# Minibinder variants against Bacillus cereus UPF0398 protein BCA_1617

Target, BCA_1617: MKVIAVTGYKPFELGIFKNDHPGVECIKKALRRKLTAFVEDGLEWVIISGQLGVELWAAEVVFEIQVEYPDLKLAVFTPFLEQEEGWKEDNREYYEFILSQADHVDSITKRKYESPEQFKLKNQFFIEKSDALLAVYDEEKPGSPKYIVEAAKKKGEIENYHSYFILFSDLQDIIEEEQWNNAE

Starting binder: MKKKKRPELTFSELYDLQIETLKVYSKRKGMSDVFEVYEASLRGEAEEDDFRKAYLIIDGYDFDELLELFKELLDELQ

This is the structural model for those sequences.
């Protein structure tokens, strides 16, 4: 695969309200393991929509991987212009920093938020333009990734399109692995 | 004296507590209808357009206030 779409929970959907929560590093470690394996198998592009949480944490992981794999690229395709409008200043600054480091930035609908249709167009674009979906998402605990995951599964029923999941059980295994190795 | 570390919740437990936090917070703000649409959507019982509208409202909540409520509810589980 050459292009992977990354999606997942926003921070509040995980009960994460601060960037120093240990769950963030756990999620990034899981993403790093998956994305590095894909890069070693020929991955060229990660695409995200720029949402806080898993997507921006995945962007950080891409930047870390780029140190050894400089051909890996990050593209940000936002559903609408100025999606960060109204975010708290630290979140907006973090978002702007990530976008400034991305290899490509664009907006799918070329206008500000007007309707839910813009999210649907974003999901359609992501599934159409990628070869696979990587989701930090557990279907037993549904959240905002629900709809892009459903679209990816429908495509996989009729085409060679795969969805890869990082489940809560996968994240819990990483936590237990770390506790075993770091009995502090 | 300083208490022991707050018990670490599993990701599943964090998820469950944030749902309850959103429910309580929404009720306190007079927005129970927003939460009810959001929760129904998670069960596949609402249209995506309604989910997106409710979700954007929830995304605009004061997350400092949500964190304080989350901590309050966590302490009640202890």
């Amino acid at each position: 695969m050459k292009v992977i779409a990354v999606t997942g929970y926003k921070p509040f959907e995980l009960g994460i309200f601060k960037n120093d929560h240990p769950g963030v590093e756990c999620i990034k470690k899981a993403l790093r393991r998956k994305l590095t394996a894909f890069v070693e198998d020929g991955l060229e592009w990660v695409i995200i929509s720029g949402q806080l949480g898993v997507e921006l944490w995945a962007a950080e992981v891409v930047f870390e991987i780029q140190v050894e794999y400089p051909d890996l690229k990050l593209a940000v395709f936002t559903p609408f212009l100025e999606q960060e409008e109204g975010w708290k200043e630290d979140n907006r600054e973090y978002y702007e920093f990530i976008l400034s480091q991305a290899d490509h930035v664009d907006s799918i609908t070329k206008r500000k938020y007007e309707s839910p249709e813009q999210f649907k167009l974003k999901n359609q674009f992501f599934i159409e333009k990628s070869d696979a979906l990587l989701a930090v998402y557990d279907e037993e605990k549904p959240g905002s990734p629900k709809y892009i995951v459903e679209a990816a599964k429908k495509k996989g029923e009729i085409e060679n399109y795969h969805s890869y999941f990082i489940l809560f059980s996968d994240l819990q295994d990483i936590i237990e692995e770390e506790q075993w190795n770091n009995a502090e | 004296m300083k208490k022991k570390k707050r018990p670490e919740l599993t990701f599943s437990e964090l998820y469950d507590l944030q749902i309850e936090t959103l429910k309580v917070y929404s009720k306190r703000k007079g927005m129970s209808d927003v939460f009810e649409v959001y929760e129904a959507s998670l069960r596949g019982e609402a249209e995506e357009d309604d989910f997106r509208k409710a979700y954007l409202i929830i995304d605009g909540y004061d997350f400092d206030e949500l964190l304080e409520l989350f901590k309050e509810l966590l302490d009640e589980l202890q």

The site centers on the target's K10 to K18 stretch, which presents the rings of F12 and F17. Flanking it on the target are a hydrophobic pocket (G23, C26, I27, F168, L171, I175) and a patch around P116, F119, K120 and Y147. Binder helix 1 reaches the pocket, helix 3 covers the patch, and helix 4 lies against target F17.

All structures and outcomes here are computed, and none has been confirmed by experiment. Each variant edits the current lead, initially the starting binder, and is compared with it.

## R to Y at position 6

The predicted effect is positive, and this variant becomes the current lead. In this binder loop, arginine has no stable partner. Tyrosine rests against target H21 and hydrogen-bonds to the backbone of G15 and F17, probably anchoring the loop.

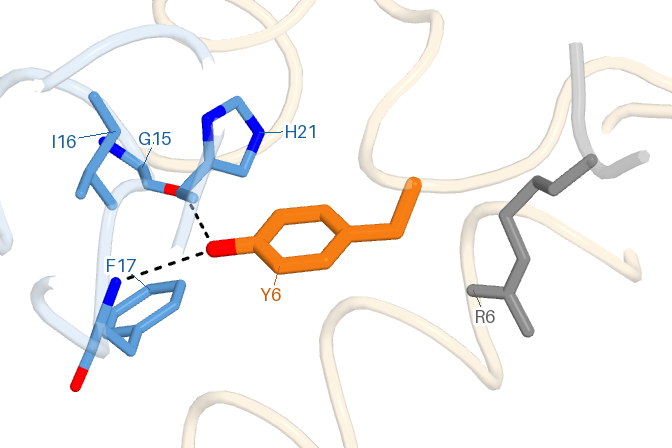
R (gray) to Y (orange) at position 6, with the old binder overlaid on the new pose, beside target G15, F17 and H21 (blue). Here and below, any dashes link polar atoms that lie close in one sampled model; only those that persist from model to model count as bonds in the text.

## Q to G at position 18

This variant scores far below the current lead. The helix 1 glutamine touches target E13 and G15 and hydrogen-bonds to the E13 backbone. Glycine makes almost no contact, the binder shifts, and its Y6 loses its hold. Glycine's flexibility may unsettle the helix.

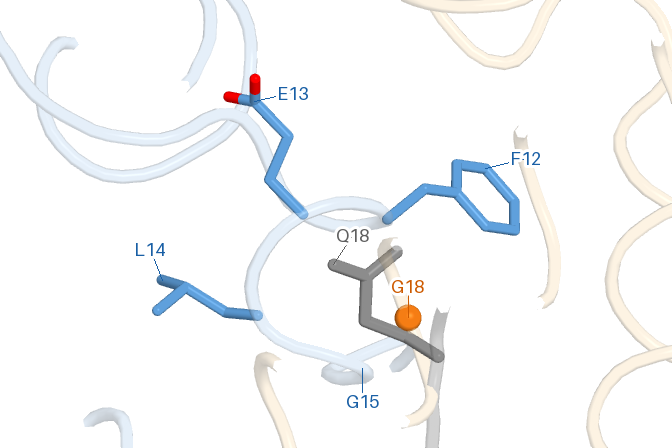
Q to G at position 18, near target F12, E13 and G15.

## L to H at position 67

The prediction is essentially unchanged, so leucine stays. Both side chains meet target F17 from helix 4, and histidine also reaches K18 to no evident benefit.

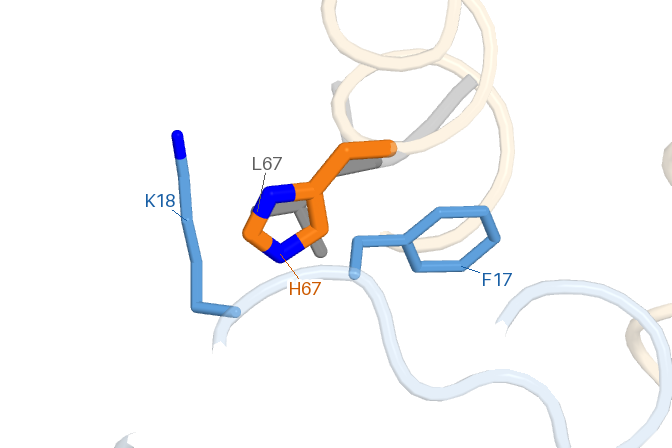
L to H at position 67, beside target F17 and K18.

## Q to Y at position 18

The edit is predicted to destabilize the complex severely. Tyrosine lies against target F12 and E13 but gives up glutamine's hydrogen bond to the E13 backbone. The binder moves, suggesting that the ring is too bulky here.

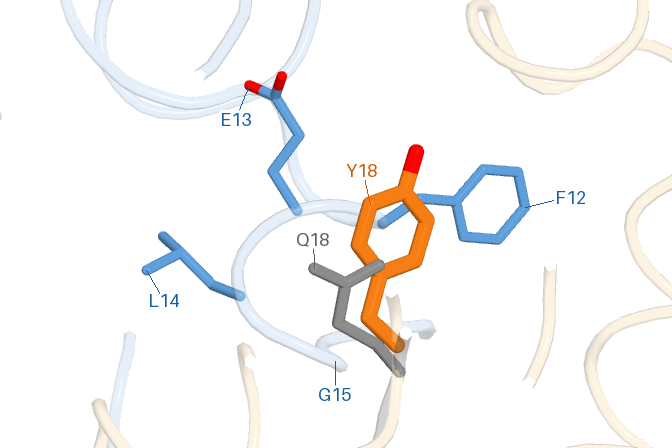
Q to Y at position 18, with target F12 through G15.

## F to W at position 11 and F to M at position 63

The pair comes out about level and is not kept. In the target pocket, tryptophan adds L14 and I16 but loses I175. On helix 4, methionine keeps target F12 and loses F17. The edits may each be neutral, or may cancel.

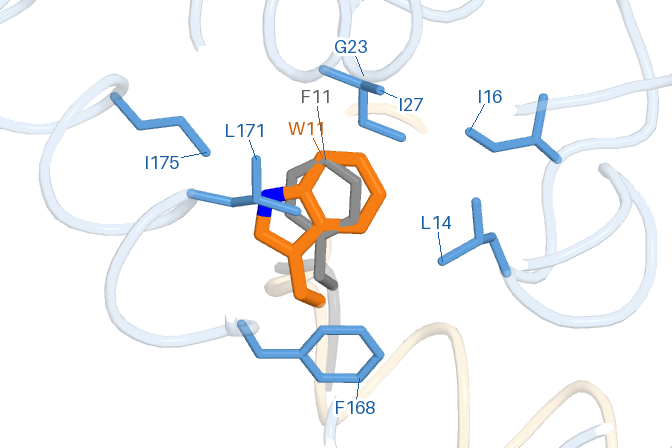
F to W at position 11, among target L14, I16, I27 and F168.

## Q to Y at position 18, D to V at 49, I to M at 58 and F to H at 70

Together these fall far behind in the prediction. The binder shifts, again without the hydrogen bond to the target's E13 backbone. Valine drops the salt bridge to target K120, methionine trades F12 for K10 and E13, and histidine stays on F17. Binder Y18, very unfavorable alone, could suffice to explain the result.

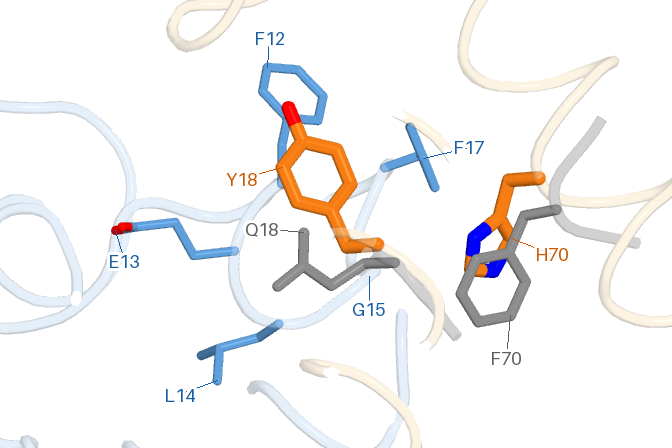
Q to Y at position 18 and F to H at 70, near target F12, E13 and F17.

## P to S at position 7 and Q to A at position 18

This variant scores slightly above the current lead and replaces it. Serine, like proline, touches target P22, while neighboring binder Y6 gains a backbone hydrogen bond to target H21. Alanine only grazes target F12 through G15, so glutamine's hydrogen bond appears dispensable. Alanine plausibly supports the helix better than glycine without tyrosine's bulk, though neither edit can be credited alone.

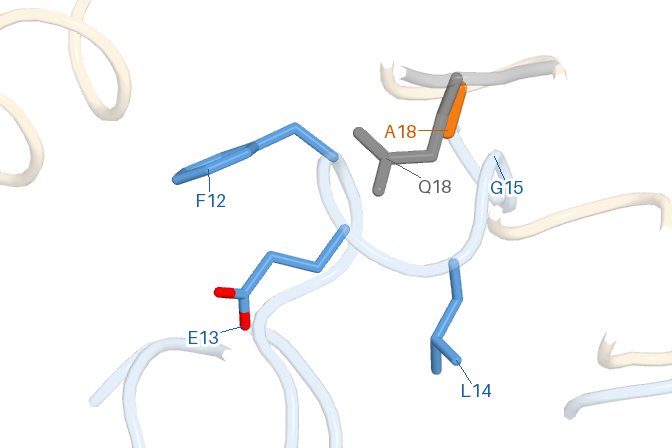
Q to A at position 18, facing target F12 through G15.

## F to Y at position 11, D to Y at 16, F to N at 51 and Y to R at 55

The predicted effect is neutral, and the current lead stands. Binder Y11 adds a hydrogen bond to the target's G23 backbone, binder N51 bonds to target Y147, and binder R55 forms a salt bridge with target E13. Position 16 loses its salt bridge to target K141, perhaps offsetting these gains.

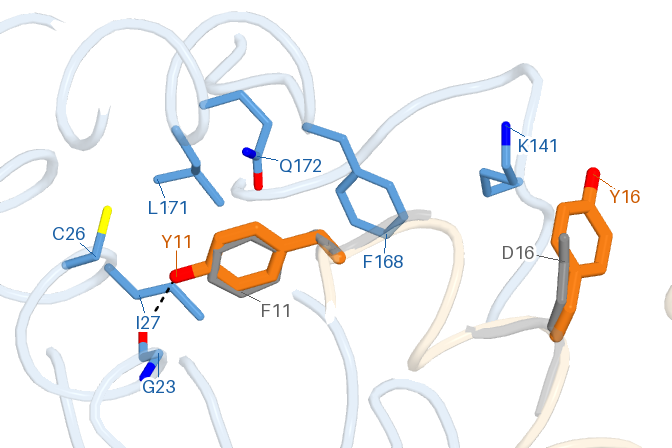
F to Y at position 11 and D to Y at 16, with target G23, K141 and F168.

## R to Y at position 52 and L to D at position 67

The variant roughly ties with the current lead and is set aside. On helix 3, tyrosine keeps arginine's contacts with target P116 and F119, adds K120 and Y147, and hydrogen-bonds to N123. Aspartate, like leucine, meets target F17 and K18. Contacts lost at binder positions 6, 7 and 15 may counter the broader packing.

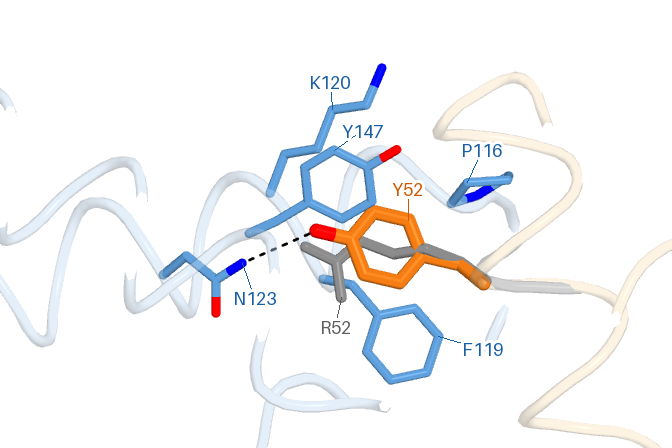
R to Y at position 52, among target P116, F119, N123 and Y147.

## F to V at position 51, R to Y at 52, Y to N at 55 and F to Y at 63

This set comes out slightly ahead in the prediction and becomes the current lead. Binder Y52 again spans the patch and bonds to target N123. The smaller valine and asparagine retain only target Y147 and F12, respectively. Binder Y63 keeps target P11, F12 and F17 but loses L52 and N91. Smaller neighbors may help binder Y52 settle, but no variant isolates this.

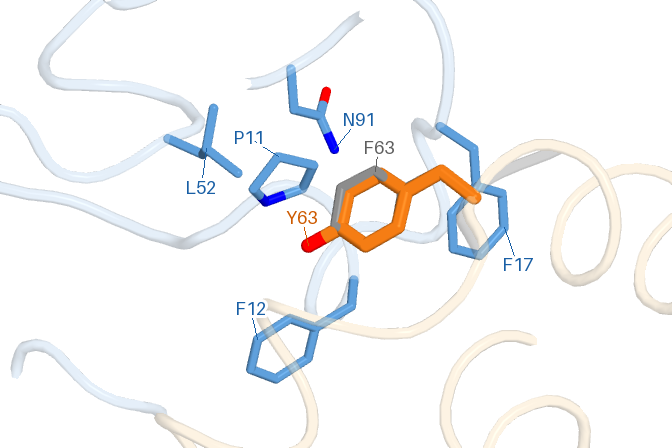
F to Y at position 63, beside target P11, F12 and F17.

## F to Y at position 11, E to L at 48, V to G at 51 and Y to W at 52

The predicted effect is slightly negative, and the edits are dropped. Tyrosine bonds to the target's G23 backbone, and leucine preserves glutamate's contacts. However, glycine loses target Y147, and tryptophan loses K120 and the N123 hydrogen bond. A looser fit of helix 3 may be responsible.

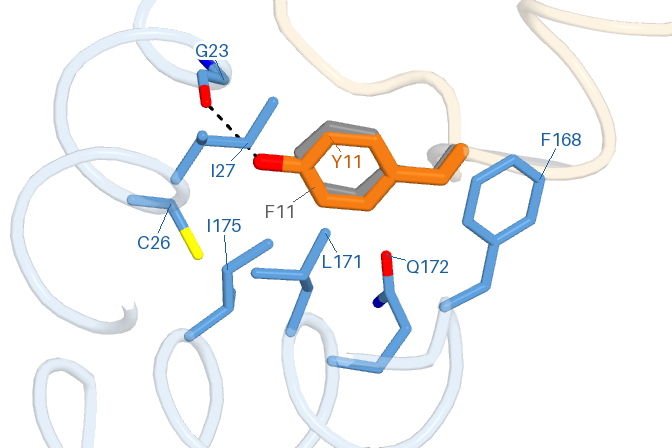
F to Y at position 11, among target G23, I27, F168 and Q172.

## I to M at position 58

No appreciable change is predicted, and isoleucine remains. Either side chain reaches target F12 from helix 3, suggesting some freedom in hydrophobic shape.

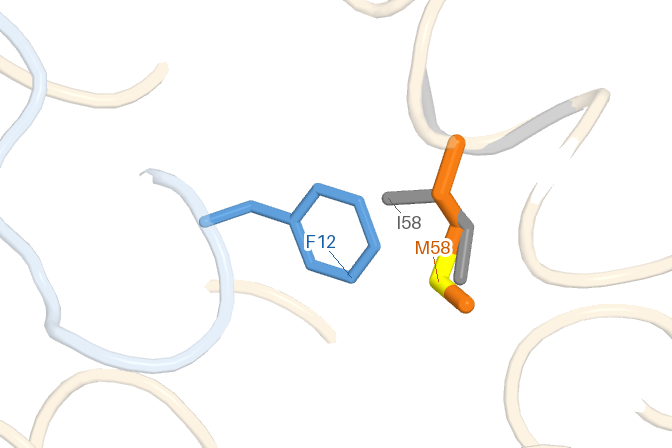
I to M at position 58, next to target F12.

## Y to F at position 52

This variant scores about even with the current lead, which keeps tyrosine. Phenylalanine covers target P116, F119, K120 and Y147 without bonding to N123, so the hydroxyl seems to add little.

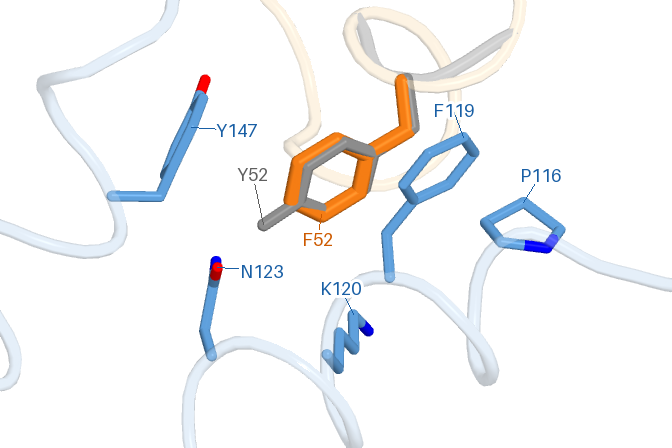
Y to F at position 52, with target P116, F119, N123 and Y147.

## Y to N at position 6, E to I at 48, D to Y at 59 and L to E at 67

These edits are expected to reduce affinity sharply. The binder shifts, and asparagine bonds to target G15 and H21 but loses the F17 backbone bond and the ring packing against H21. Binder Y59 exchanges the salt bridge to target K10 for hydrogen bonds to Q51 and Q83. Isoleucine leaves target K120 and Y147 for P116, while glutamate pairs with K18. The losses at positions 6 and 59 are plausible causes, though not separable.

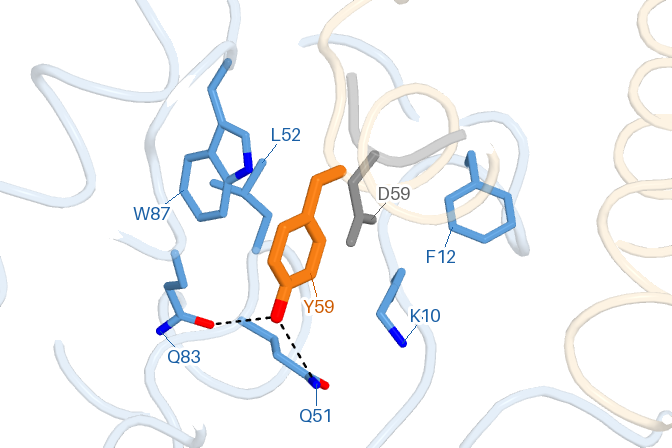
D to Y at position 59, near target K10, Q51, Q83 and W87.

## F to L at position 11, Y to V at 15, I to L at 58 and Y to V at 63

The combination is predicted to destabilize the complex. Binder L11 no longer reaches target G23, C26 or I27, and binder V15 loses target K141 and the P142 backbone bond. Position 63 lets go of target P11 and F12, while position 58 keeps F12. Replacing rings with smaller side chains probably underfills the interface.

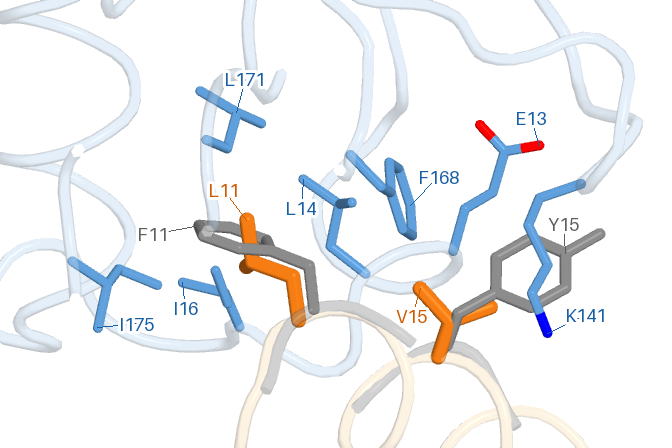
F to L at position 11 and Y to V at 15, with target L14, K141, F168 and L171.

## L to D at position 67

The prediction hardly moves, and leucine is retained. Aspartate still touches target F17 and adds K18, so this position apparently need not be hydrophobic.

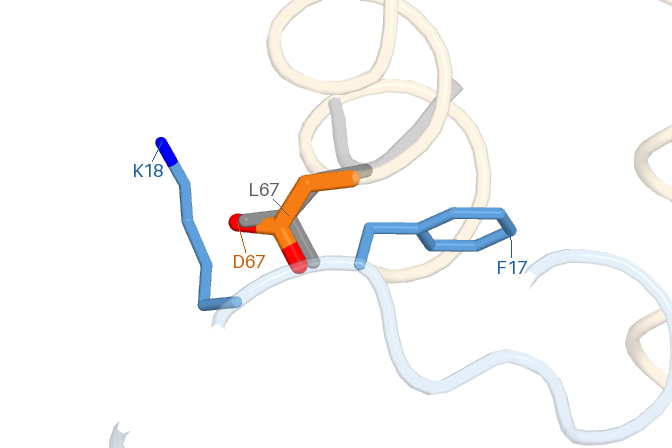
L to D at position 67, beside target F17 and K18.

## The final design and what the target wants

The best design overall is: MKKKKYSELTFSELYDLAIETLKVYSKRKGMSDVFEVYEASLRGEAEEDDVYKANLIIDGYDYDELLELFKELLDELQ

It carries Y6, S7, A18, V51, Y52, N55 and Y63, and scores far above the start, with a confidently predicted interface.

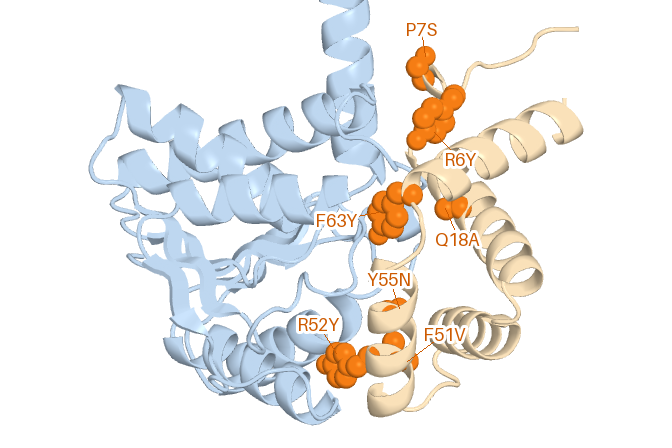
The final complex, with the target pale blue, the binder pale orange and side chains that differ from the start as orange spheres.

The predictions favor tyrosine at binder position 6, long enough to bond to the target backbone while resting on H21. At position 18 they favor a helix-compatible residue without a bulky ring: alanine or glutamine, avoiding glycine and tyrosine.

Combined edits suggest, less firmly, keeping aromatic side chains at position 11 in the pocket, at 15 beside target F168, at 52 on the P116 patch, and at 63 against target F12. They also support aspartate at 59, opposite target K10. Positions 58 and 67 are more forgiving, the former accepting isoleucine or methionine and the latter even a charge. The predictions argue against shrinking several aromatic anchors together, and every variant that shifts the binder's pose falls far behind.